Scientist: The target is the PdcA protein: MARKYNKLSREALKMLLDGVSRREVKQYLIGKQIGARTAIAVLCRQEMVVLKQRMLGSRQSASSI
The starting antibody Fv, numbered sequentially along each chain: VH: QVQLVQSGAEVKKPGSSVKVSCKASGGSISDHRLSWVRQAPGQGLEWMGWINPDLRLINYAQKFQGRVIITADESSNTAYMELNSLKSEDTAVYYCAKKLVTPVPSPSGVSTKYKVIWGQGTMVTVSS VL: DIVLTQTPLSLPVSLGDQASISCRSSQSLNSSLSKSHLHWYLQKPGQSPKLLIYKASNRASGVPDRFSGSGSGTDFTLKISRVEAEDLGVYFCSQDMLLYPVTFGAGTKLELK

A model of the two together, with the target as the first chain:
Amino acid sequence: MARKYNKLSREALKMLLDGVSRREVKQYLIGKQIGARTAIAVLCRQEMVVLKQRMLGSRQSASSI
Amino acid sequence: QVQLVQSGAEVKKPGSSVKVSCKASGGSISDHRLSWVRQAPGQGLEWMGWINPDLRLINYAQKFQGRVIITADESSNTAYMELNSLKSEDTAVYYCAKKLVTPVPSPSGVSTKYKVIWGQGTMVTVSS
Amino acid sequence: DIVLTQTPLSLPVSLGDQASISCRSSQSLNSSLSKSHLHWYLQKPGQSPKLLIYKASNRASGVPDRFSGSGSGTDFTLKISRVEAEDLGVYFCSQDMLLYPVTFGAGTKLELK
Repeated sequence: MARKYNKLSREALKMLLDGVSRREVKQYLIGKQIGARTAIAVLCRQEMVVLKQRMLGSRQSASSI
Repeated sequence: QVQLVQSGAEVKKPGSSVKVSCKASGGSISDHRLSWVRQAPGQGLEWMGWINPDLRLINYAQKFQGRVIITADESSNTAYMELNSLKSEDTAVYYCAKKLVTPVPSPSGVSTKYKVIWGQGTMVTVSS
Repeated sequence: DIVLTQTPLSLPVSLGDQASISCRSSQSLNSSLSKSHLHWYLQKPGQSPKLLIYKASNRASGVPDRFSGSGSGTDFTLKISRVEAEDLGVYFCSQDMLLYPVTFGAGTKLELK
């Protein structure tokens, strides 16, 4: 269970960073038969990771100017 | 299938502003990143910025920071690019482009397939 | 900013020739999640650009198999095995690394001798 969620989280993060829509990432996760609430929780967690990475990157670019 | 239709050509005086629209059909403006790219006559492509409405993120090229405003209106399924303080060197064709990224099965799990849809372009001429 | 240097800037060919276009990046275009954030576009006269190759080597939908891309890291190549009239135009490489502004190469004009 924990190993499956860790793999799905990495796949979700990869898809979000590559630009897959949140709708399609959600559909992918639901298709993995982990339940809709769990699929949404995984998605939301990885969306937070994406936002943090982009915020850090944006700060670094602004600082270098 | 997704299509992008841009507003018509404009002629502007130096110091004014222009706002170009990009209306999506066959898909949501919000699902994927939308970029604005311009091309001066006889020149290469120059990225101006992108908006990702799903993530509420906007990124501008440094050259245009402070002069460009990129927005999206989800109710009209339309993105906008406004360029202020126009100069003659801003004469160009302005494109919107949308990168569609879909998951595909892979032996190692999941991979992605790209498709890029371009608007037809909007000529903006800045002259005295 | 990540600088993409294309060579040659002009490539005169006869129909049926092989053609090869180089794109060199000022820094690696690999990431931990995906390799080779380098893409190729073709712009025919009077048209919007069209995606040919994404992630260095993947052909976009509807792109003929005479187009191939290769390379990783900083050095990338687009090849056309047999140039046809519809292939004439300007080829651009582009990168979209997450933490960097999007940039384009200056373009390579593929034109008849």

Colleague: Every structure and binding outcome here is computed rather than measured.

Scientist: With H: and L: marking heavy and light chains, and target residues unprefixed, would H:Asp31 to Glu with H:Pro103 to Ile be a gain or a loss?

Colleague: A predicted gain, giving a new running best. In CDR-H1, H:Glu31 preserves the salt bridge with Arg23. In CDR-H3, H:Ile103 keeps proline's packing against Met15, Val20 and Glu24, adding Tyr28 and a backbone hydrogen bond to Glu24. Isoleucine plausibly suits this largely hydrophobic patch, though neither mutation is isolated.

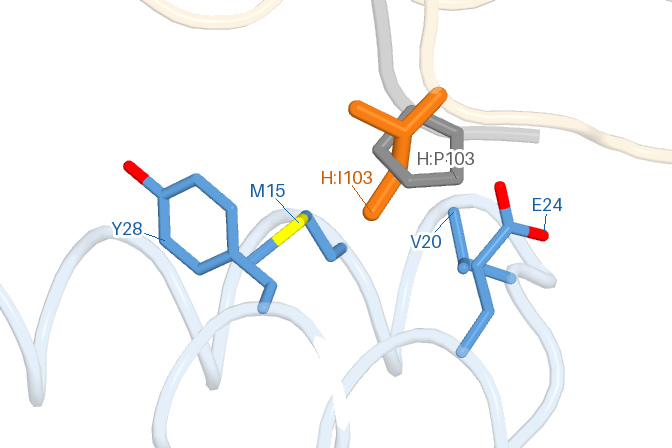
H:Pro103 to Ile beside Met15, Val20, Glu24 and Tyr28, with the old side chain gray, the new orange and target residues blue. Only one of the repeated predictions is pictured each time, with dashes for its possible hydrogen bonds; a bond that most other predictions lack is treated as absent in the text.

Scientist: How would you classify the variant with H:Asp54 to Glu and H:Ile103 to Lys?

Colleague: Strongly affinity-reducing, by prediction. H:Asp54 in CDR-H2 lies against Arg22 beforehand, but the variant cannot be placed reliably, so its contacts are unknown. A charge in H:Ile103's hydrophobic patch may be costly.

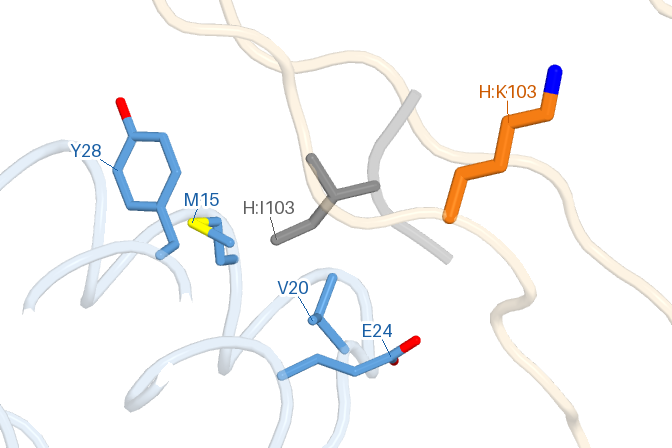
H:Ile103 to Lys beside Met15, Val20, Glu24 and Tyr28.

Scientist: Do H:Pro107 to Ser, L:Asn30 to Tyr, L:Ser34 to Thr and L:Leu98 to Gln improve or worsen binding?

Colleague: They improve predicted binding and join the running best. In CDR-L1, L:Thr34 gains packing against Lys14 and Leu17, perhaps through its extra methyl, while L:Gln98 in CDR-L3 gives up Leu17. The other two positions make no lasting contact. H:Lys99 also replaces H:Tyr114 in hydrogen bonding to Asp18, so credit is hard to assign.

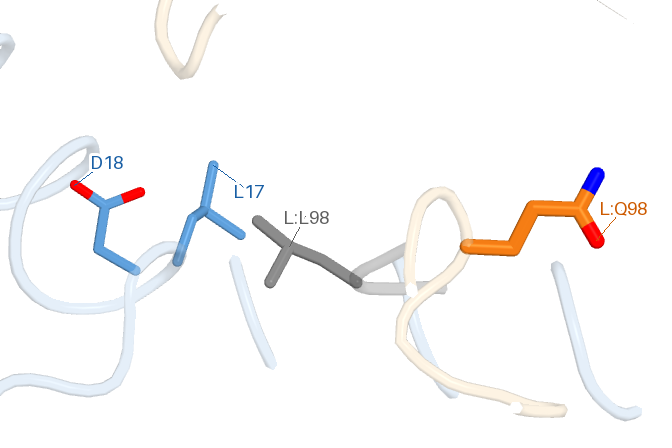
L:Leu98 to Gln beside Leu17 and Asp18.

Scientist: Will H:Gly109 to Arg, L:Leu33 to Asp and L:Tyr100 to Val let the binder engage more strongly?

Colleague: No, less strongly in the model. L:Leu33 packs against Leu13 and Lys14, whereas aspartate sits near Asp18, probably repelling it. L:Thr34 loses its packing too. H:Arg109 drops a faint touch on Glu11, and L:Val100, like the tyrosine, stays unengaged.

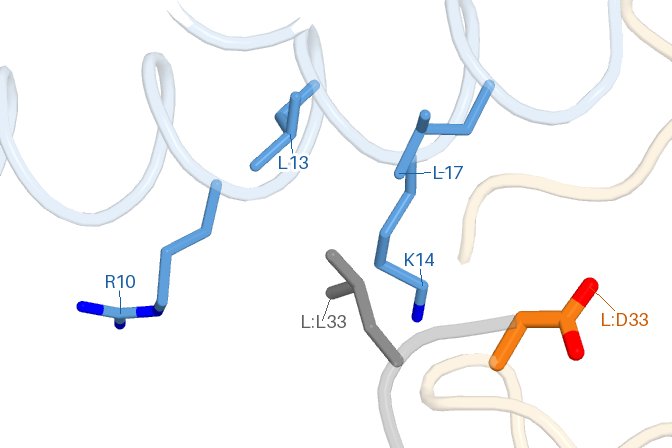
L:Leu33 to Asp beside Arg10, Leu13, Lys14 and Leu17.

Scientist: H:Trp50 to Tyr, H:Val101 to Ile and H:Tyr114 to Arg: keep or toss?

Colleague: Toss; predicted binding worsens. Tryptophan's broad ring rests against Arg54, and the smaller tyrosine loses that contact. H:Ile101 covers Asp18, Gly19 and Val20 just as valine does. H:Arg114, despite its complementary charge, loses tyrosine's slight contact with Asp18.

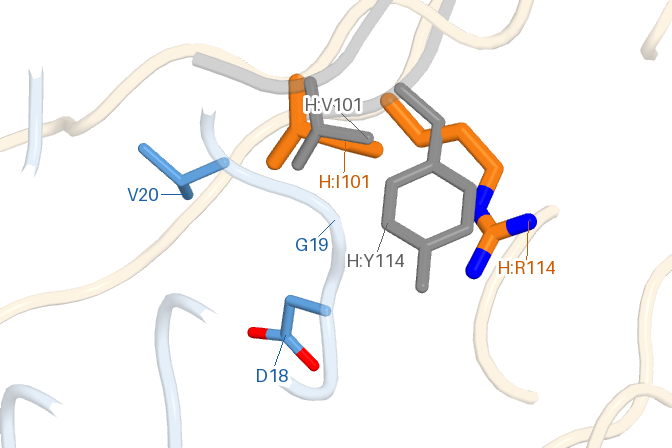
H:Val101 to Ile and H:Tyr114 to Arg beside Asp18, Gly19 and Val20.

Scientist: Do H:Thr112 to Gly, H:Tyr114 to Arg and L:Leu99 to Ile reduce affinity?

Colleague: Yes, predicted affinity falls sharply. H:Thr112 packs against Asp18 and hydrogen bonds to it; glycine, lacking a side chain, merely grazes Lys14. H:Arg114 again finds no partner, and H:Trp50 leaves Arg54. These losses apparently outweigh L:Ile99 settling against Gln53 and Arg54, where leucine only brushes Arg54.

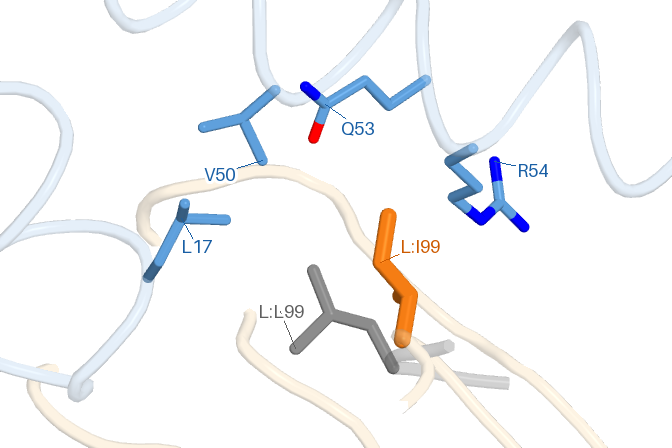
L:Leu99 to Ile beside Leu17, Val50, Gln53 and Arg54.

Scientist: Would H:Asp54 to Ser with L:Leu33 to Asp be a gain or a loss?

Colleague: A predicted loss. H:Ser54 skims Arg22 much as aspartate does. L:Asp33 again trades hydrophobic packing for a position near Asp18, and L:Thr34 again loses its contacts, strengthening the suspicion that an acid fits poorly here.

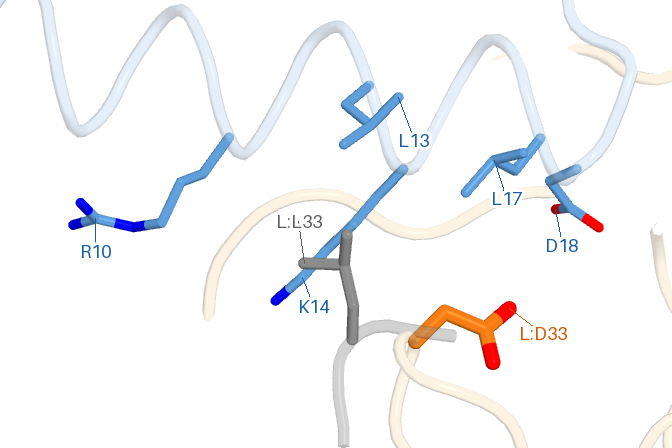
L:Leu33 to Asp beside Leu13, Lys14, Leu17 and Asp18.

Scientist: How would you classify H:Tyr114 to His, L:Thr34 to Tyr and L:Tyr100 to Gln?

Colleague: Affinity-reducing, as computed. L:Tyr34 lies against Asp18 instead of Lys14 and Leu17, and the salt bridge from L:Lys55 to Asp18 disappears. The bulky ring may crowd that site. Neither H:His114 nor L:Gln100 holds a contact.

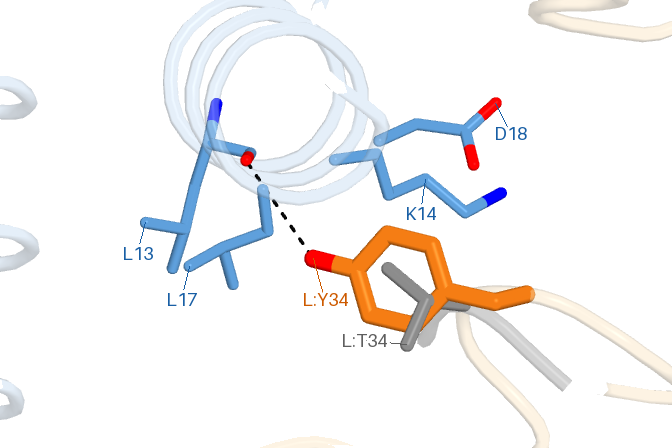
L:Thr34 to Tyr beside Leu13, Lys14, Leu17 and Asp18.

Scientist: Can you tell me whether H:Asp54 to Glu, L:Met97 to Gly and L:Leu99 to Ile improve or worsen binding?

Colleague: They improve it in the prediction, making this the running best. H:Glu54 packs against Arg22 and hydrogen bonds to the backbone of Arg22 and Arg23, plausibly thanks to its longer reach. L:Ile99 now contacts Leu17, Gln53 and Arg54, while position L:97 stays out of contact. Nearby, H:Leu55 gains Arg22 and L:His37 hydrogen bonds to Asp18. Both H:Glu54 and L:Ile99 also appear in earlier losing variants, so accompanying mutations matter.

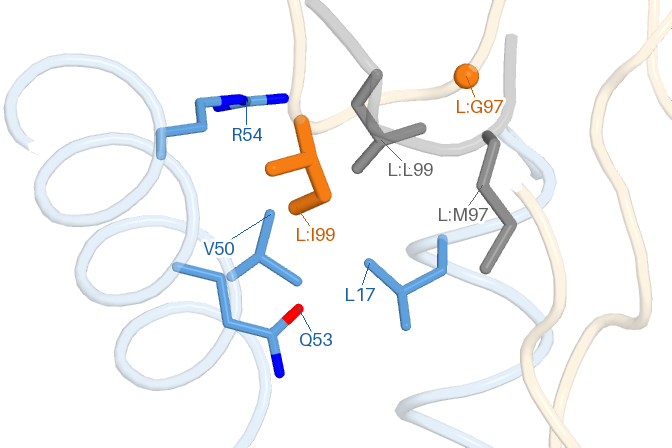
L:Leu99 to Ile and L:Met97 to Gly beside Leu17, Val50, Gln53 and Arg54.

Scientist: Will H:Ile103 to Lys, H:Ser111 to Phe, L:Leu33 to Ser and L:Tyr100 to Gly make it engage more strongly?

Colleague: No, far less strongly in the model, and the binder shifts position. H:Lys103 keeps Met15 and Tyr28 but loses Val20. L:Ser33 abandons Arg10, Leu13 and Lys14, L:Gly100 loses Gly57, and H:Phe111 loses a faint contact with Lys14. Reduced hydrophobic packing is a likely contributor.

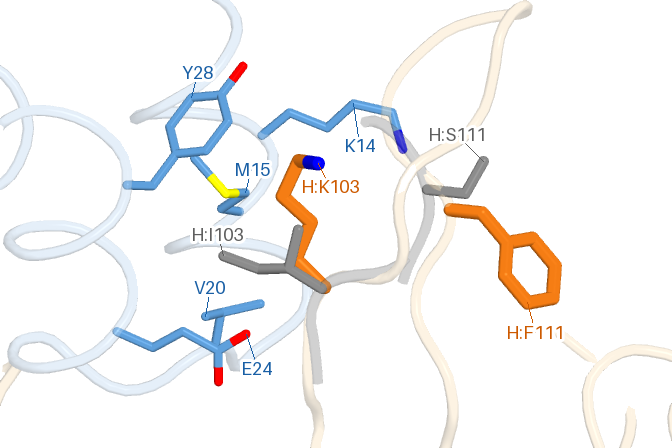
H:Ile103 to Lys and H:Ser111 to Phe beside Lys14, Met15, Val20, Glu24 and Tyr28.

Scientist: L:Leu33 to Tyr, L:Lys55 to Asp, L:Gln98 to Trp and L:Ile99 to Leu: keep or toss?

Colleague: Toss; predicted binding is much worse. Reversing the charge at L:55 in CDR-L2 removes the Asp18 salt bridge. L:Trp98 packs against Leu17, Val50 and Arg54 but lacks the backbone hydrogen bond L:Gln98 now makes to Arg54. L:Tyr33 swaps Arg10 and Lys14 for Leu17 and Gln53, and L:Leu99 hardly reaches the target.

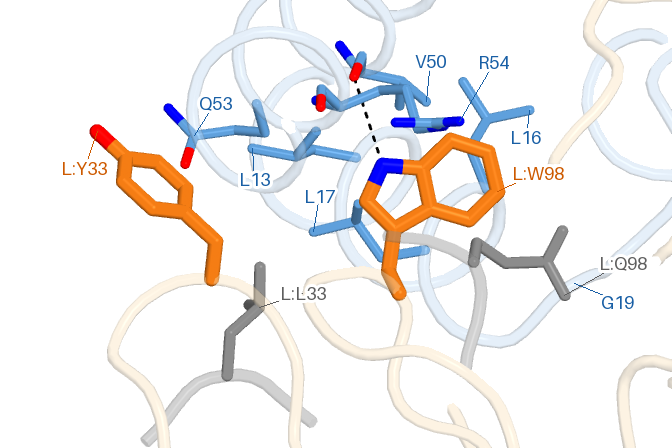
L:Gln98 to Trp and L:Leu33 to Tyr beside Leu13, Leu17, Val50, Gln53 and Arg54.

Scientist: Do H:Ser106 to Thr, H:Val116 to Tyr and L:Lys35 to Gly reduce affinity?

Colleague: Yes, predicted affinity decreases. None has a lasting target contact before or after, so direct contacts don't explain it. Elsewhere, H:Glu54 loses its hydrogen bond to Arg23 and H:Tyr114 its bond to Asp18, perhaps through altered loop shapes.

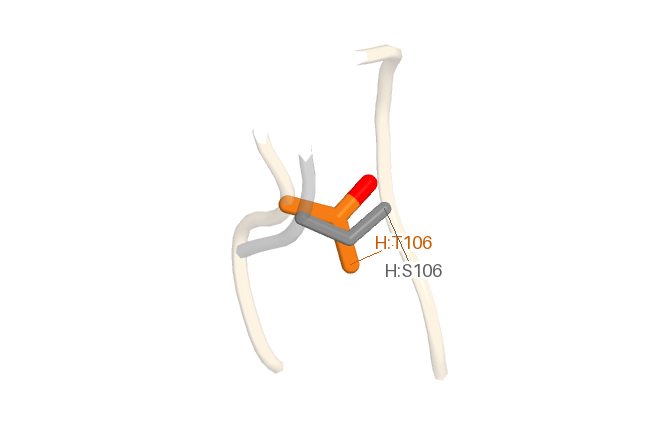
Close-up of H:Ser106 to Thr, with no target residue near enough to draw.

Scientist: Would H:Glu54 to Asp, H:Leu55 to Val, H:Leu57 to Phe and L:Tyr100 to Pro be a gain or a loss?

Colleague: A computed loss. H:Phe57 extends from Leu51 to Arg54, Met55 and Ser58, and H:Val55 leaves Arg22 for Glu47, Val50 and Leu51. L:Pro100 retains Gly57. But the shorter H:Asp54 loses glutamate's hydrogen bonds, and L:Ile99 loses Leu17 and Gln53. The new packing apparently cannot compensate.

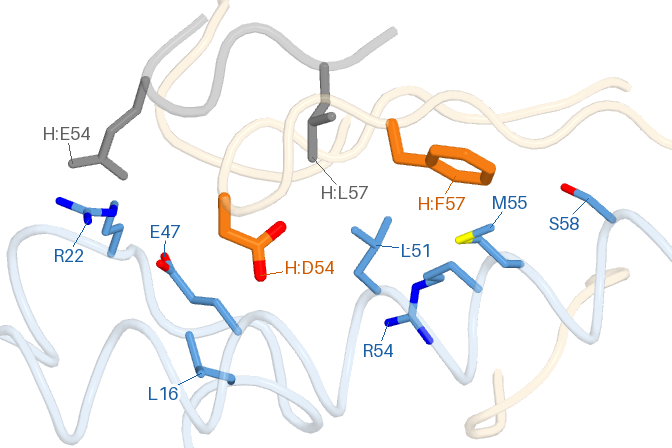
H:Leu57 to Phe and H:Glu54 to Asp beside Arg22, Glu47, Leu51, Arg54, Met55 and Ser58.

Scientist: How would you classify H:Glu31 to Asp, H:Ile103 to Arg, L:Thr34 to Glu and L:Tyr100 to Arg?

Colleague: Predicted to be strongly affinity-reducing. H:Arg103 loses Val20 and Glu24, despite the latter's opposite charge. L:Glu34 leaves Lys14 and Leu17, and L:Arg100 leaves Gly57. H:Asp31 keeps the Arg23 salt bridge but loses Ser21. Charges seem to be poor substitutes at these packing positions.

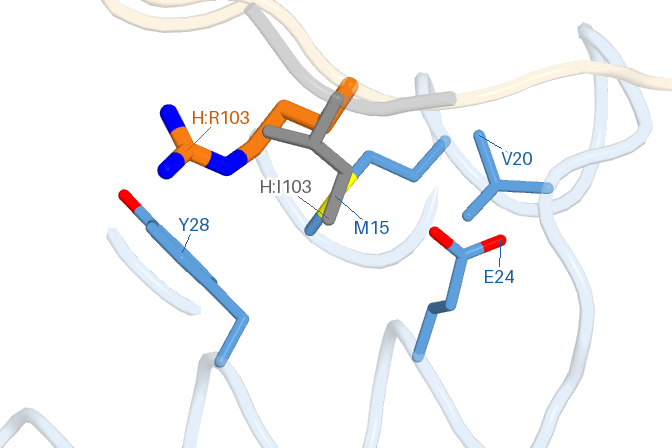
H:Ile103 to Arg beside Met15, Val20, Glu24 and Tyr28.

Scientist: Do H:His32 to Thr and L:His37 to Arg improve or worsen binding?

Colleague: They worsen predicted binding greatly. H:Thr32 still packs against Ser21, but L:Arg37 trades histidine's hydrogen bond to Asp18 for glancing contacts with Leu17 and Asp18. Arginine may be too long to fit there.

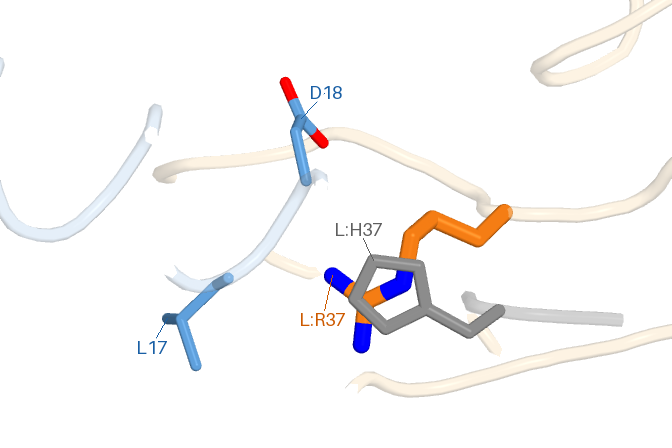
L:His37 to Arg beside Leu17 and Asp18.

Scientist: Will H:Pro105 to Ile, L:Gln98 to Leu and L:Ile99 to Leu make it engage more strongly?

Colleague: No, the prediction is weaker binding. H:Ile105 gains Tyr28, and L:Leu99 matches isoleucine's contacts. L:Leu98 keeps Leu17 and adds Val50, but loses Gly19 and the backbone hydrogen bond to Arg54. That may matter, as may H:Trp50 leaving Arg54 and H:Glu54 losing its Arg23 bond.

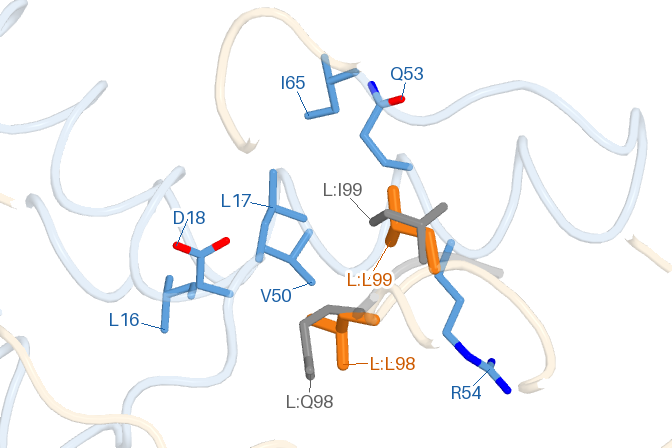
L:Ile99 to Leu and L:Gln98 to Leu beside Leu17, Val50, Gln53 and Arg54.

Scientist: L:Leu33 to Val and L:Ile99 to Glu: keep or toss?

Colleague: Toss; predicted binding drops steeply. The shorter L:Val33 keeps Lys14 but loses Arg10 and Leu13. L:Glu99 gives up packing against Leu17, Gln53 and Arg54 and only skims Gln53 and Gly57, forming no salt bridge with Arg54. Both positions seem to favor substantial hydrophobic side chains.

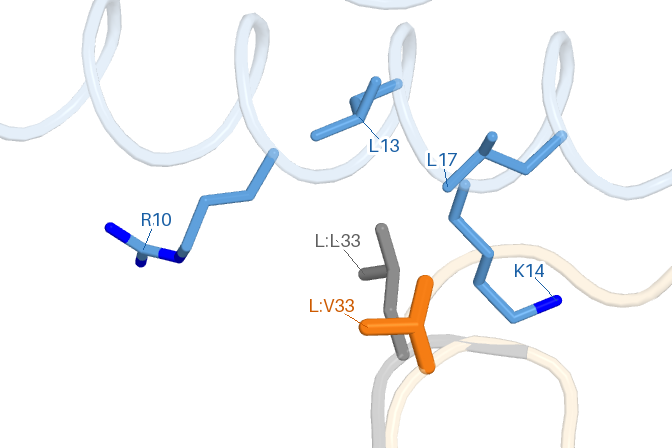
L:Leu33 to Val beside Arg10, Leu13, Lys14 and Leu17.

Scientist: Which design is best overall?

Colleague: The one completed by H:Glu54, L:Gly97 and L:Ile99, which also carries H:Glu31, H:Ile103, H:Ser107, L:Tyr30, L:Thr34 and L:Gln98. It is predicted to bind far better than the start, with moderate confidence in its interface.

Its sequence: VH: QVQLVQSGAEVKKPGSSVKVSCKASGGSISEHRLSWVRQAPGQGLEWMGWINPELRLINYAQKFQGRVIITADESSNTAYMELNSLKSEDTAVYYCAKKLVTIVPSSSGVSTKYKVIWGQGTMVTVSS VL: DIVLTQTPLSLPVSLGDQASISCRSSQSLYSSLTKSHLHWYLQKPGQSPKLLIYKASNRASGVPDRFSGSGSGTDFTLKISRVEAEDLGVYFCSQDGQIYPVTFGAGTKLELK

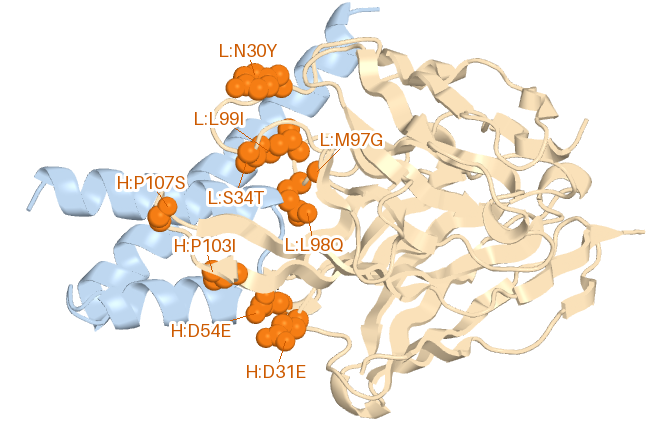
The whole final complex, with the target pale blue, the binder pale orange and side chains differing from the start as orange spheres.

Scientist: What does PdcA want from a binder?

Colleague: The predictions favor branched hydrophobic residues on its helices: H:Ile103 and H:Val110 around Met15 and Tyr28, L:Leu33 at Leu13 and Lys14, and L:Ile99 between Leu17 and Arg54. They favor the compact L:Thr34 beside Leu17, and H:Trp50's large ring and L:Gln98's backbone hydrogen bond at Arg54. Asp18 suits well-placed polar partners, namely H:Thr112, H:Tyr114, L:His37 and L:Lys55, while Arg22 and Arg23 suit glutamates at H:54 and H:31.

They disfavor basic residues at H:103, acids at L:33, L:34 or L:99, stripping away Asp18's partners, and adding arginine simply because an acid is nearby. Since mutations always come in groups, each single-position preference remains an inference.